Changing a minibinder against a RelE/StbE family toxin

The target is a bacterial RelE/StbE family addiction module toxin.

Target sequence: MVYQIVILSKAFHSLESLDKLTAKRILDKLSWLSQNFDNITHSPLKDAFSGTYKLRVGEWRVIYSFDVDKRVITVHLIGHRRDIYKLH

Starting binder sequence: MSEEGEALAKELNKEFAKGLKIVDKLMKERKESGDKDVPKFLKIVWMAALVLSMKRRLREGVEAGRDVKEIAEELKSDFKDYDETLKEVRQ

Predicted structure:
Amino acid sequence: MVYQIVILSKAFHSLESLDKLTAKRILDKLSWLSQNFDNITHSPLKDAFSGTYKLRVGEWRVIYSFDVDKRVITVHLIGHRRDIYKLH
Amino acid sequence: MSEEGEALAKELNKEFAKGLKIVDKLMKERKESGDKDVPKFLKIVWMAALVLSMKRRLREGVEAGRDVKEIAEELKSDFKDYDETLKEVRQ
């Protein structure tokens, strides 16, 4: 099933600050996530990030949650793997 | 900043505003038609990110004293990517 994508303001601002090739790769991977949602093993996060999952795009990470009833993926954060967990 | 640089920066900001207006129109059309095509949605998001990135880079470059003509040259590839993506969205 195809899941809809909602990108929260903080994640969108991260997209606009990235070099354009990295941002495009992240958006392409989000398209893949939307279309393959039911067929993949999601990588859950723990502790302060409990209830969210990570998507890897090279050295970058996308932190997302989802609602199965509404079939919506919510993108919360995008950042470099070294930095993304420090802000939470 | 020179008068030529100031005029060019004003023209670039007009182009950014036009680009964001197109994004807003595309999002409204998608909502009104009930279009749920996710790749198309993400292309529209990409267009918005390109314009806002260009706007930020112009502002930061001017604040840093950079030549507006040099900044404009750097932005040409972003304008091209925006235009090509718009064509894809409207196919």

However plausible they seem, the structures and binding effects described here are computed, not measured.

The first step makes A48G+A49Q+S53Y in the binder's second helix, and the calculation disfavors it. Gln49 and Tyr53 find contacts, but positions 48, 49 and 52 all lose their packing on target Phe12. Uncovering that ring may be the cost, though no single change can be blamed. The starting sequence remains the working design, which only a favored step replaces.

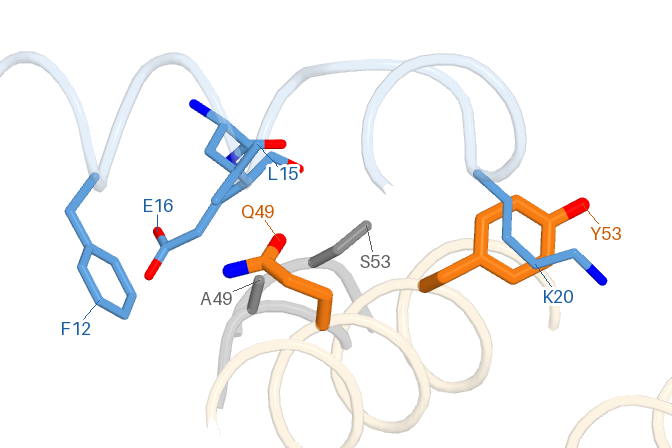
A49Q+S53Y beside target Phe12, Leu15, Glu16 and Lys20, with old side chains gray, new ones orange and target residues blue. Throughout, dashed lines are the polar contacts of just the one model drawn; the text goes by what most predictions agree on, which may be fewer bonds.

V38H+L50Q+S77V is strongly disfavored. Binder Val38 normally rests on target Gln4, while Leu50 packs against target Lys20 and Ser77 hydrogen-bonds to it. Valine cannot keep that bond, but the variant has no reliable modelled placement, so the cause is uncertain.

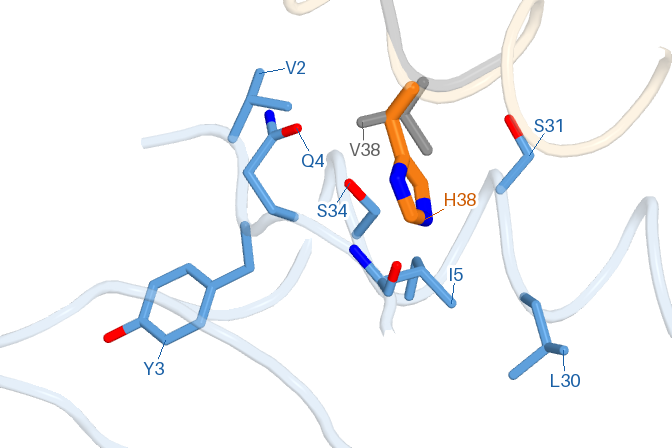
V38H laid onto the earlier design's pose, near target Gln4, Ile5 and Ser34.

The calculation disfavors S53G. Removing the serine side chain costs a hydrogen bond to the backbone of target Glu16, and a new salt bridge from binder Arg56 to that glutamate apparently does not compensate. Glycine's flexibility may also destabilize the helix.

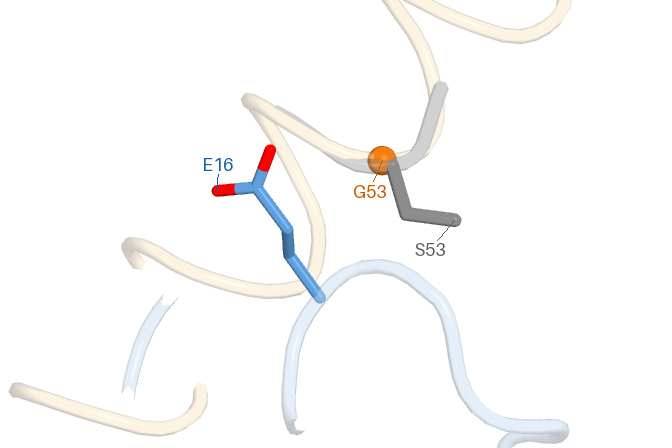
S53G beside target Glu16.

Next comes V45Q+S53Y+R56Y, which is heavily disfavored. It puts a polar group where Val45 meets target Ile7 and Phe12, and bulky rings where two residues hydrogen-bond to the backbone of target Glu16. Either could hurt, but no dependable complex emerges to distinguish them.

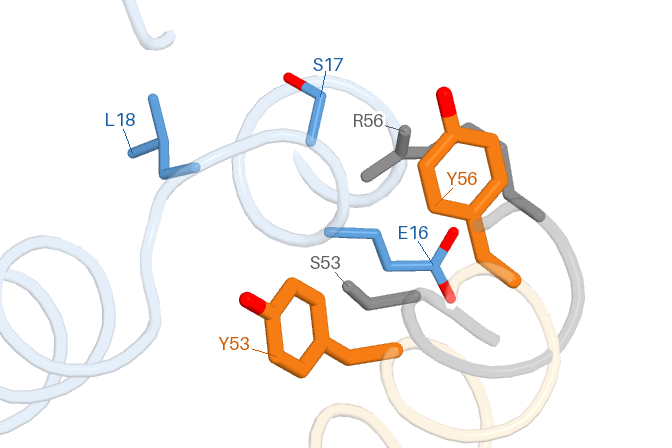
S53Y+R56Y near target Glu16, Ser17 and Leu18.

A49M+L50V+D78R is strongly disfavored, and its placement is uncertain. The step enlarges the side chain facing target Phe12 and Glu16, shortens the one against target Lys20, and puts a positive charge near that lysine. Lost packing and repulsion are possible explanations.

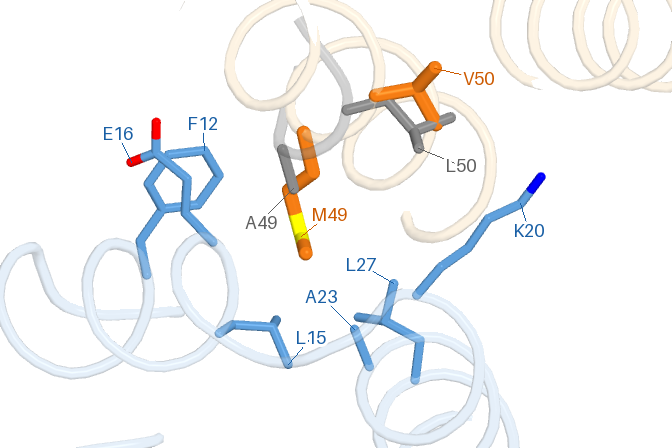
A49M+L50V near target Phe12, Glu16 and Lys20.

With L42Q, the calculation disfavors the variant by a wide margin. Leu42 lies against Leu30 and Ser31 on a target helix, whereas the glutamine variant finds no convincing position. Since the two side chains are similar in size, this site probably needs a nonpolar one: burying an amide without hydrogen-bond partners is costly.

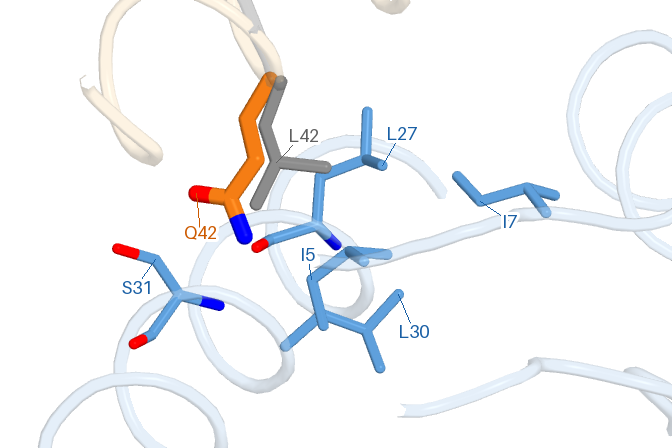
L42Q laid onto the earlier design's pose, near target Ile5, Leu30 and Ser31.

R30L+L52A+R56H is disfavored. The arginines' hydrogen bonds to target Gln4 and the target Glu16 backbone disappear, as does the backbone bond from binder Lys36 to target Gln4. Ala52 also falls short of target Phe12. These losses seem to outweigh a new contact between binder Val38 and target Val2.

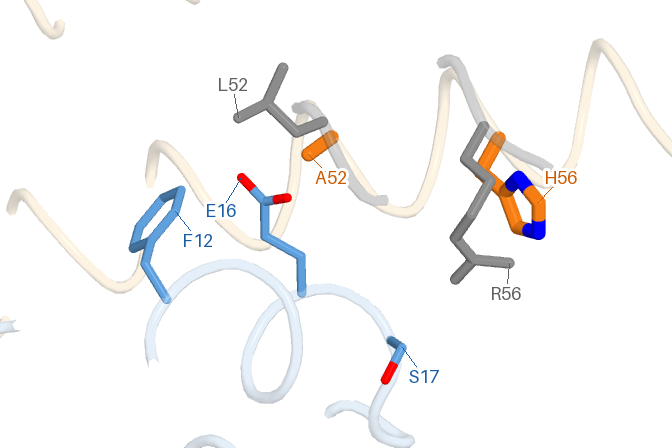
L52A+R56H beside target Phe12, Glu16 and Ser17.

The calculation strongly disfavors F41L. Phe41 covers Ile5 on a target strand, which leucine only grazes, and binder Val45 loses contact with target Ile7. Hydrophobic character alone appears insufficient here; reach and shape probably matter too.

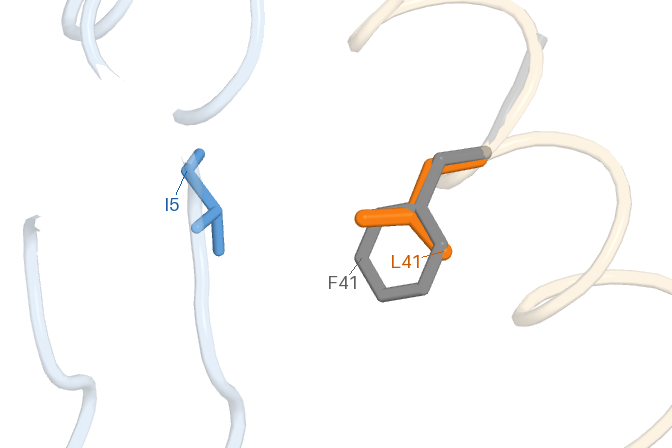
F41L beside target Ile5.

V38M+F41W comes out strongly disfavored. Met38 extends beyond target Gln4 to the target's Val2, Ile5 and Ser34, while Trp41 exchanges packing on target Ile5 for a hydrogen bond to its backbone. The contacts do not readily explain so large a penalty.

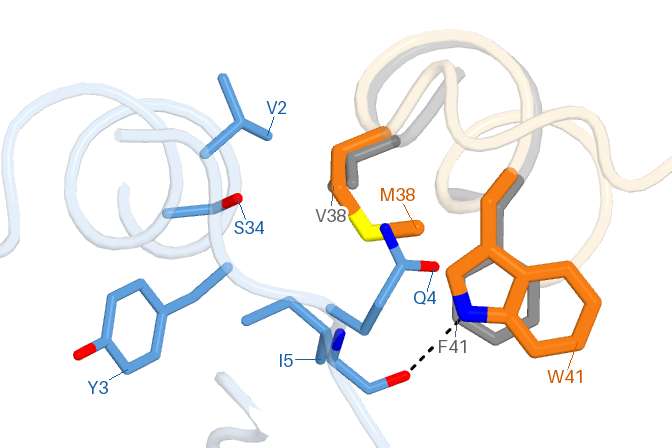
V38M+F41W near target Val2, Gln4, Ile5 and Ser34.

L52K is favored by the calculation and enters the working design. Lysine's long hydrocarbon stem preserves leucine's packing on target Phe12 and Glu16, although binder Trp46 loses touch with target Lys20. A positive charge near the glutamate may explain the gain, but no salt bridge appears at this step.

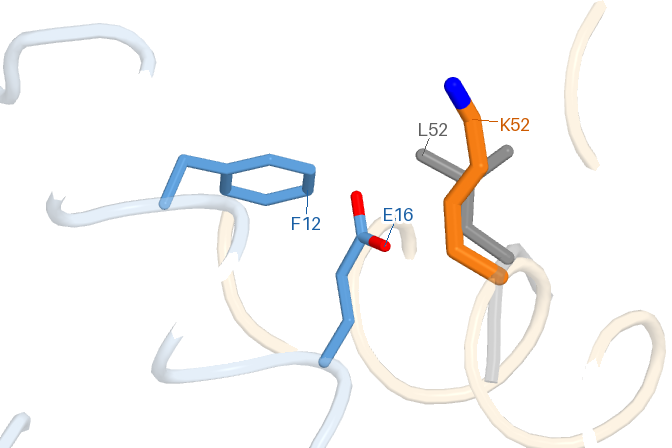
L52K beside target Phe12 and Glu16.

A48L, made on this new background, is disfavored. Both alanine and leucine touch target Phe12. Elsewhere, binder Trp46 regains target Lys20 while binder Ser77 loses a backbone hydrogen bond to it. The local contacts offer no clear explanation.

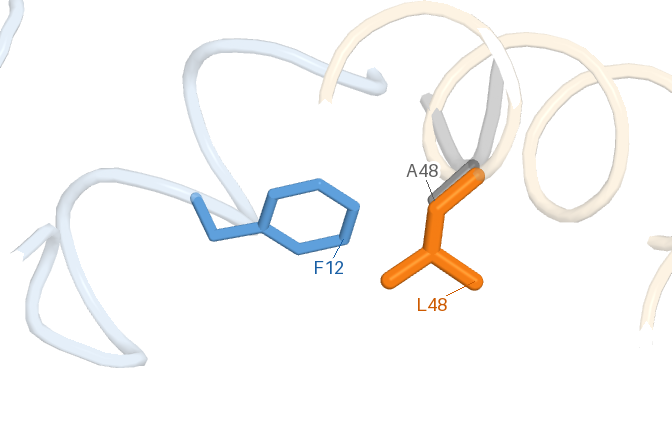
A48L beside target Phe12.

The calculation disfavors W46M+D78R. Methionine retains tryptophan's contacts with target Ala23, Lys24 and Leu27 and adds target Lys20. Position 78 only skims that lysine before and after, but its charge is now repulsive, and binder Ser77 loses its backbone bond there. Either the charge reversal or the missing aromatic ring could be responsible.

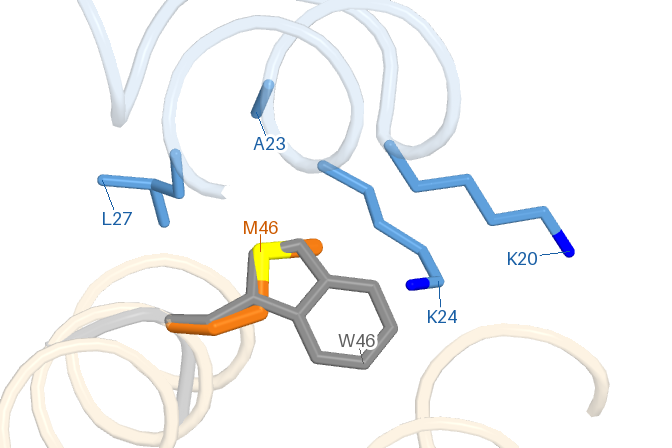
W46M among target Lys20, Ala23, Lys24 and Leu27.

V45I+W46F is favored, and both changes are carried forward. Isoleucine, one carbon larger than valine, keeps target Ile7 and Phe12 and also reaches target Leu27. Phe46 stays on target Lys24 and Leu27, trading the target's Ala23 for its Lys20. The pair may fit this nonpolar surface more closely, though their contributions cannot be separated.

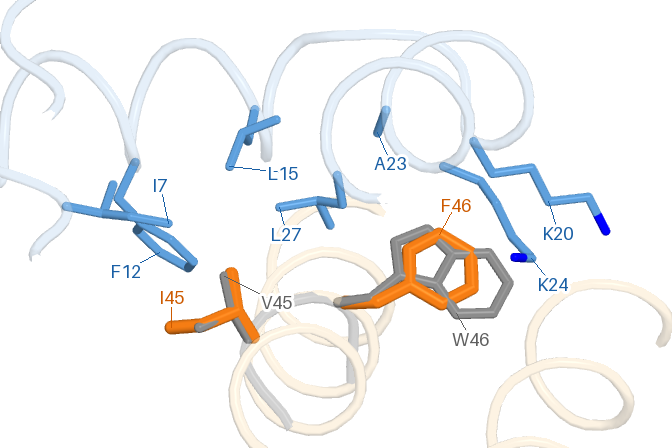
V45I+W46F near target Ile7, Phe12, Lys20, Lys24 and Leu27.

Relative to that working design, R56Q is disfavored. Arginine hydrogen-bonds to the backbone of target Glu16, whereas the shorter, neutral glutamine makes no lasting contact. Binder Ser53 picks up a bond to the same backbone, so the penalty suggests that arginine's reach or charge has value of its own.

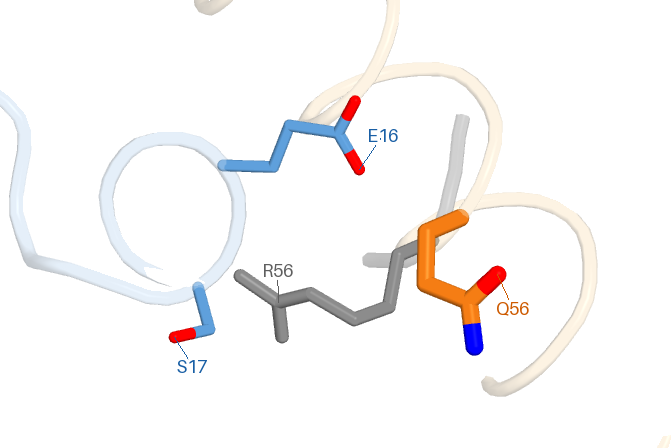
R56Q beside target Glu16 and Ser17.

The calculation heavily disfavors K36R+V38Y. Tyr38 spreads over target Val2, Tyr3 and Gln4, and binder Pro39 meets target Gln35. However, loop position 36 gives up its packing and backbone hydrogen bond with target Gln4, and binder Arg30 loses its bond too. The large ring may displace its neighbors.

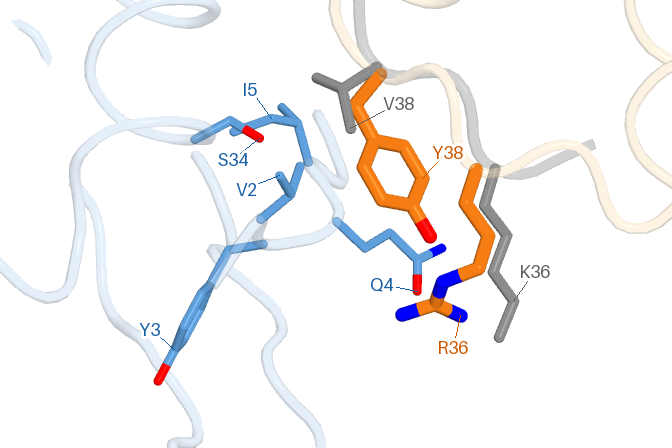
K36R+V38Y near target Val2, Tyr3 and Gln4.

V38T+A48L+A49L is favored and becomes part of the working design. Where valine leaned on target Gln4, the similarly sized but hydroxyl-bearing Thr38 hydrogen-bonds to the backbone of target Tyr3 and touches target Ile5 and Ser34. Leu48 stays on target Phe12, and Leu49 adds target Glu16 to alanine's contacts with target Phe12 and Leu15.

Salt bridges also form from binder Lys52 to target Glu16 and from binder Asp78 to target Lys20, and binder Pro39 meets target Gln35. In exchange, the hydrogen bonds to target Gln4 vanish and binder Phe41 eases off target Ile5. A48L was disfavored alone, so it may either depend on its surroundings or be a cost that the other changes outweigh.

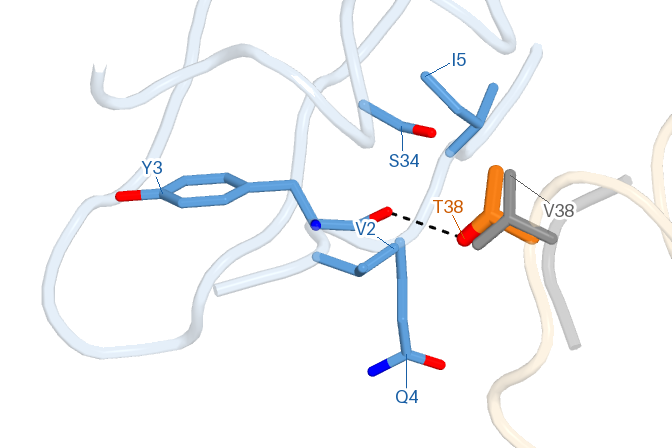
V38T near target Tyr3, Gln4, Ile5 and Ser34.

K36S+F41M+K52V proves strongly disfavored. Met41 restores packing on target Ile5, but Ser36 loses target Gln4, and Val52 gives up target Phe12 and Glu16, salt bridge included. Shortening those two lysines plausibly costs more than methionine recovers.

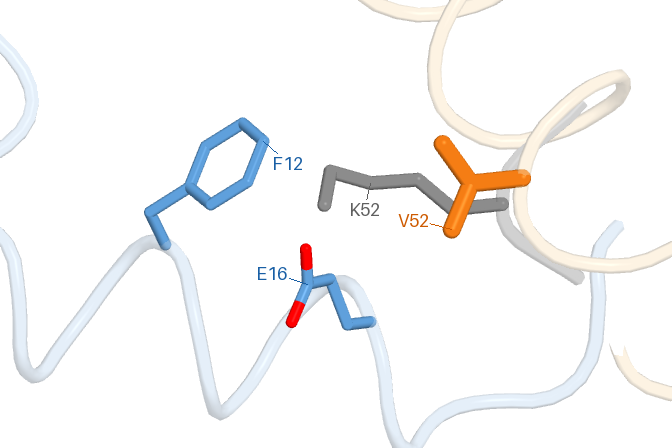
K52V beside target Phe12 and Glu16.

The calculation strongly disfavors T38F. The ring lies across target Val2, Tyr3 and Gln4, abandoning threonine's hydrogen bond and its contacts with target Ile5 and Ser34. Binder Lys36 also leaves target Gln4. Bulk seems a poor substitute for a compact, well-placed polar group.

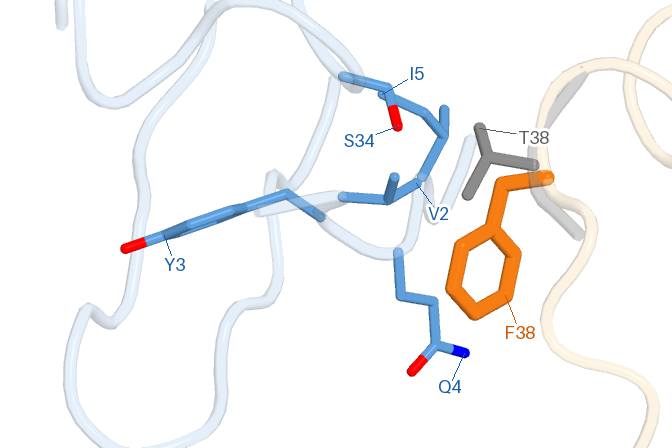
T38F near target Val2, Tyr3, Gln4, Ile5 and Ser34.

The best design therefore carries V38T+V45I+W46F+A48L+A49L+L52K. The calculation strongly favors it over the start and predicts its interface with confidence.

Final binder sequence: MSEEGEALAKELNKEFAKGLKIVDKLMKERKESGDKDTPKFLKIIFMLLLVKSMKRRLREGVEAGRDVKEIAEELKSDFKDYDETLKEVRQ

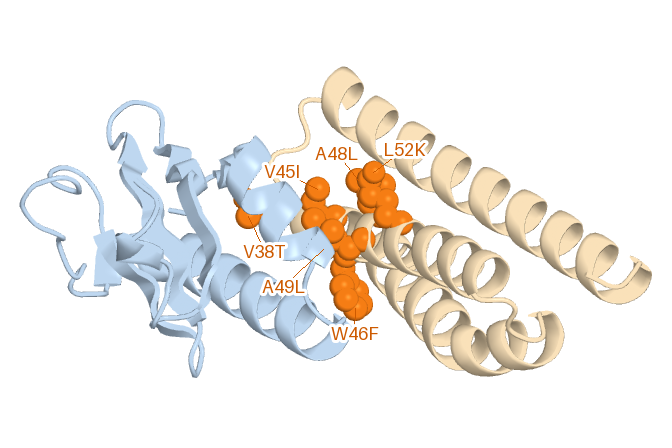
The whole final complex, with the target pale blue, the binder pale orange and side chains that differ from the start as orange spheres.

Against this target, the predictions favor a nonpolar face on the binder's second helix. Leu42 covers target Ile5, Leu30 and Ser31; Ile45 and Phe46 meet target Leu27; and Leu48 and Leu49 lie against target Phe12. Phenylalanine remains preferred at binder position 41, although its final contact is marginal. Position 38 suits a compact residue such as threonine, which can bond to the target backbone.

Around that face, the predictions favor complementary charges and hydrogen bonds: binder Lys52 and Arg56 at target Glu16, and binder Ser77, Asp78 and Asp81 at target Lys20, which binder Leu50 also touches. Single changes argue against glutamine at binder position 42 or 56, leucine at 41, glycine at 53 and phenylalanine at 38. Other large residues at 38 and arginine at 78 also look best avoided, although that evidence comes only from combined changes.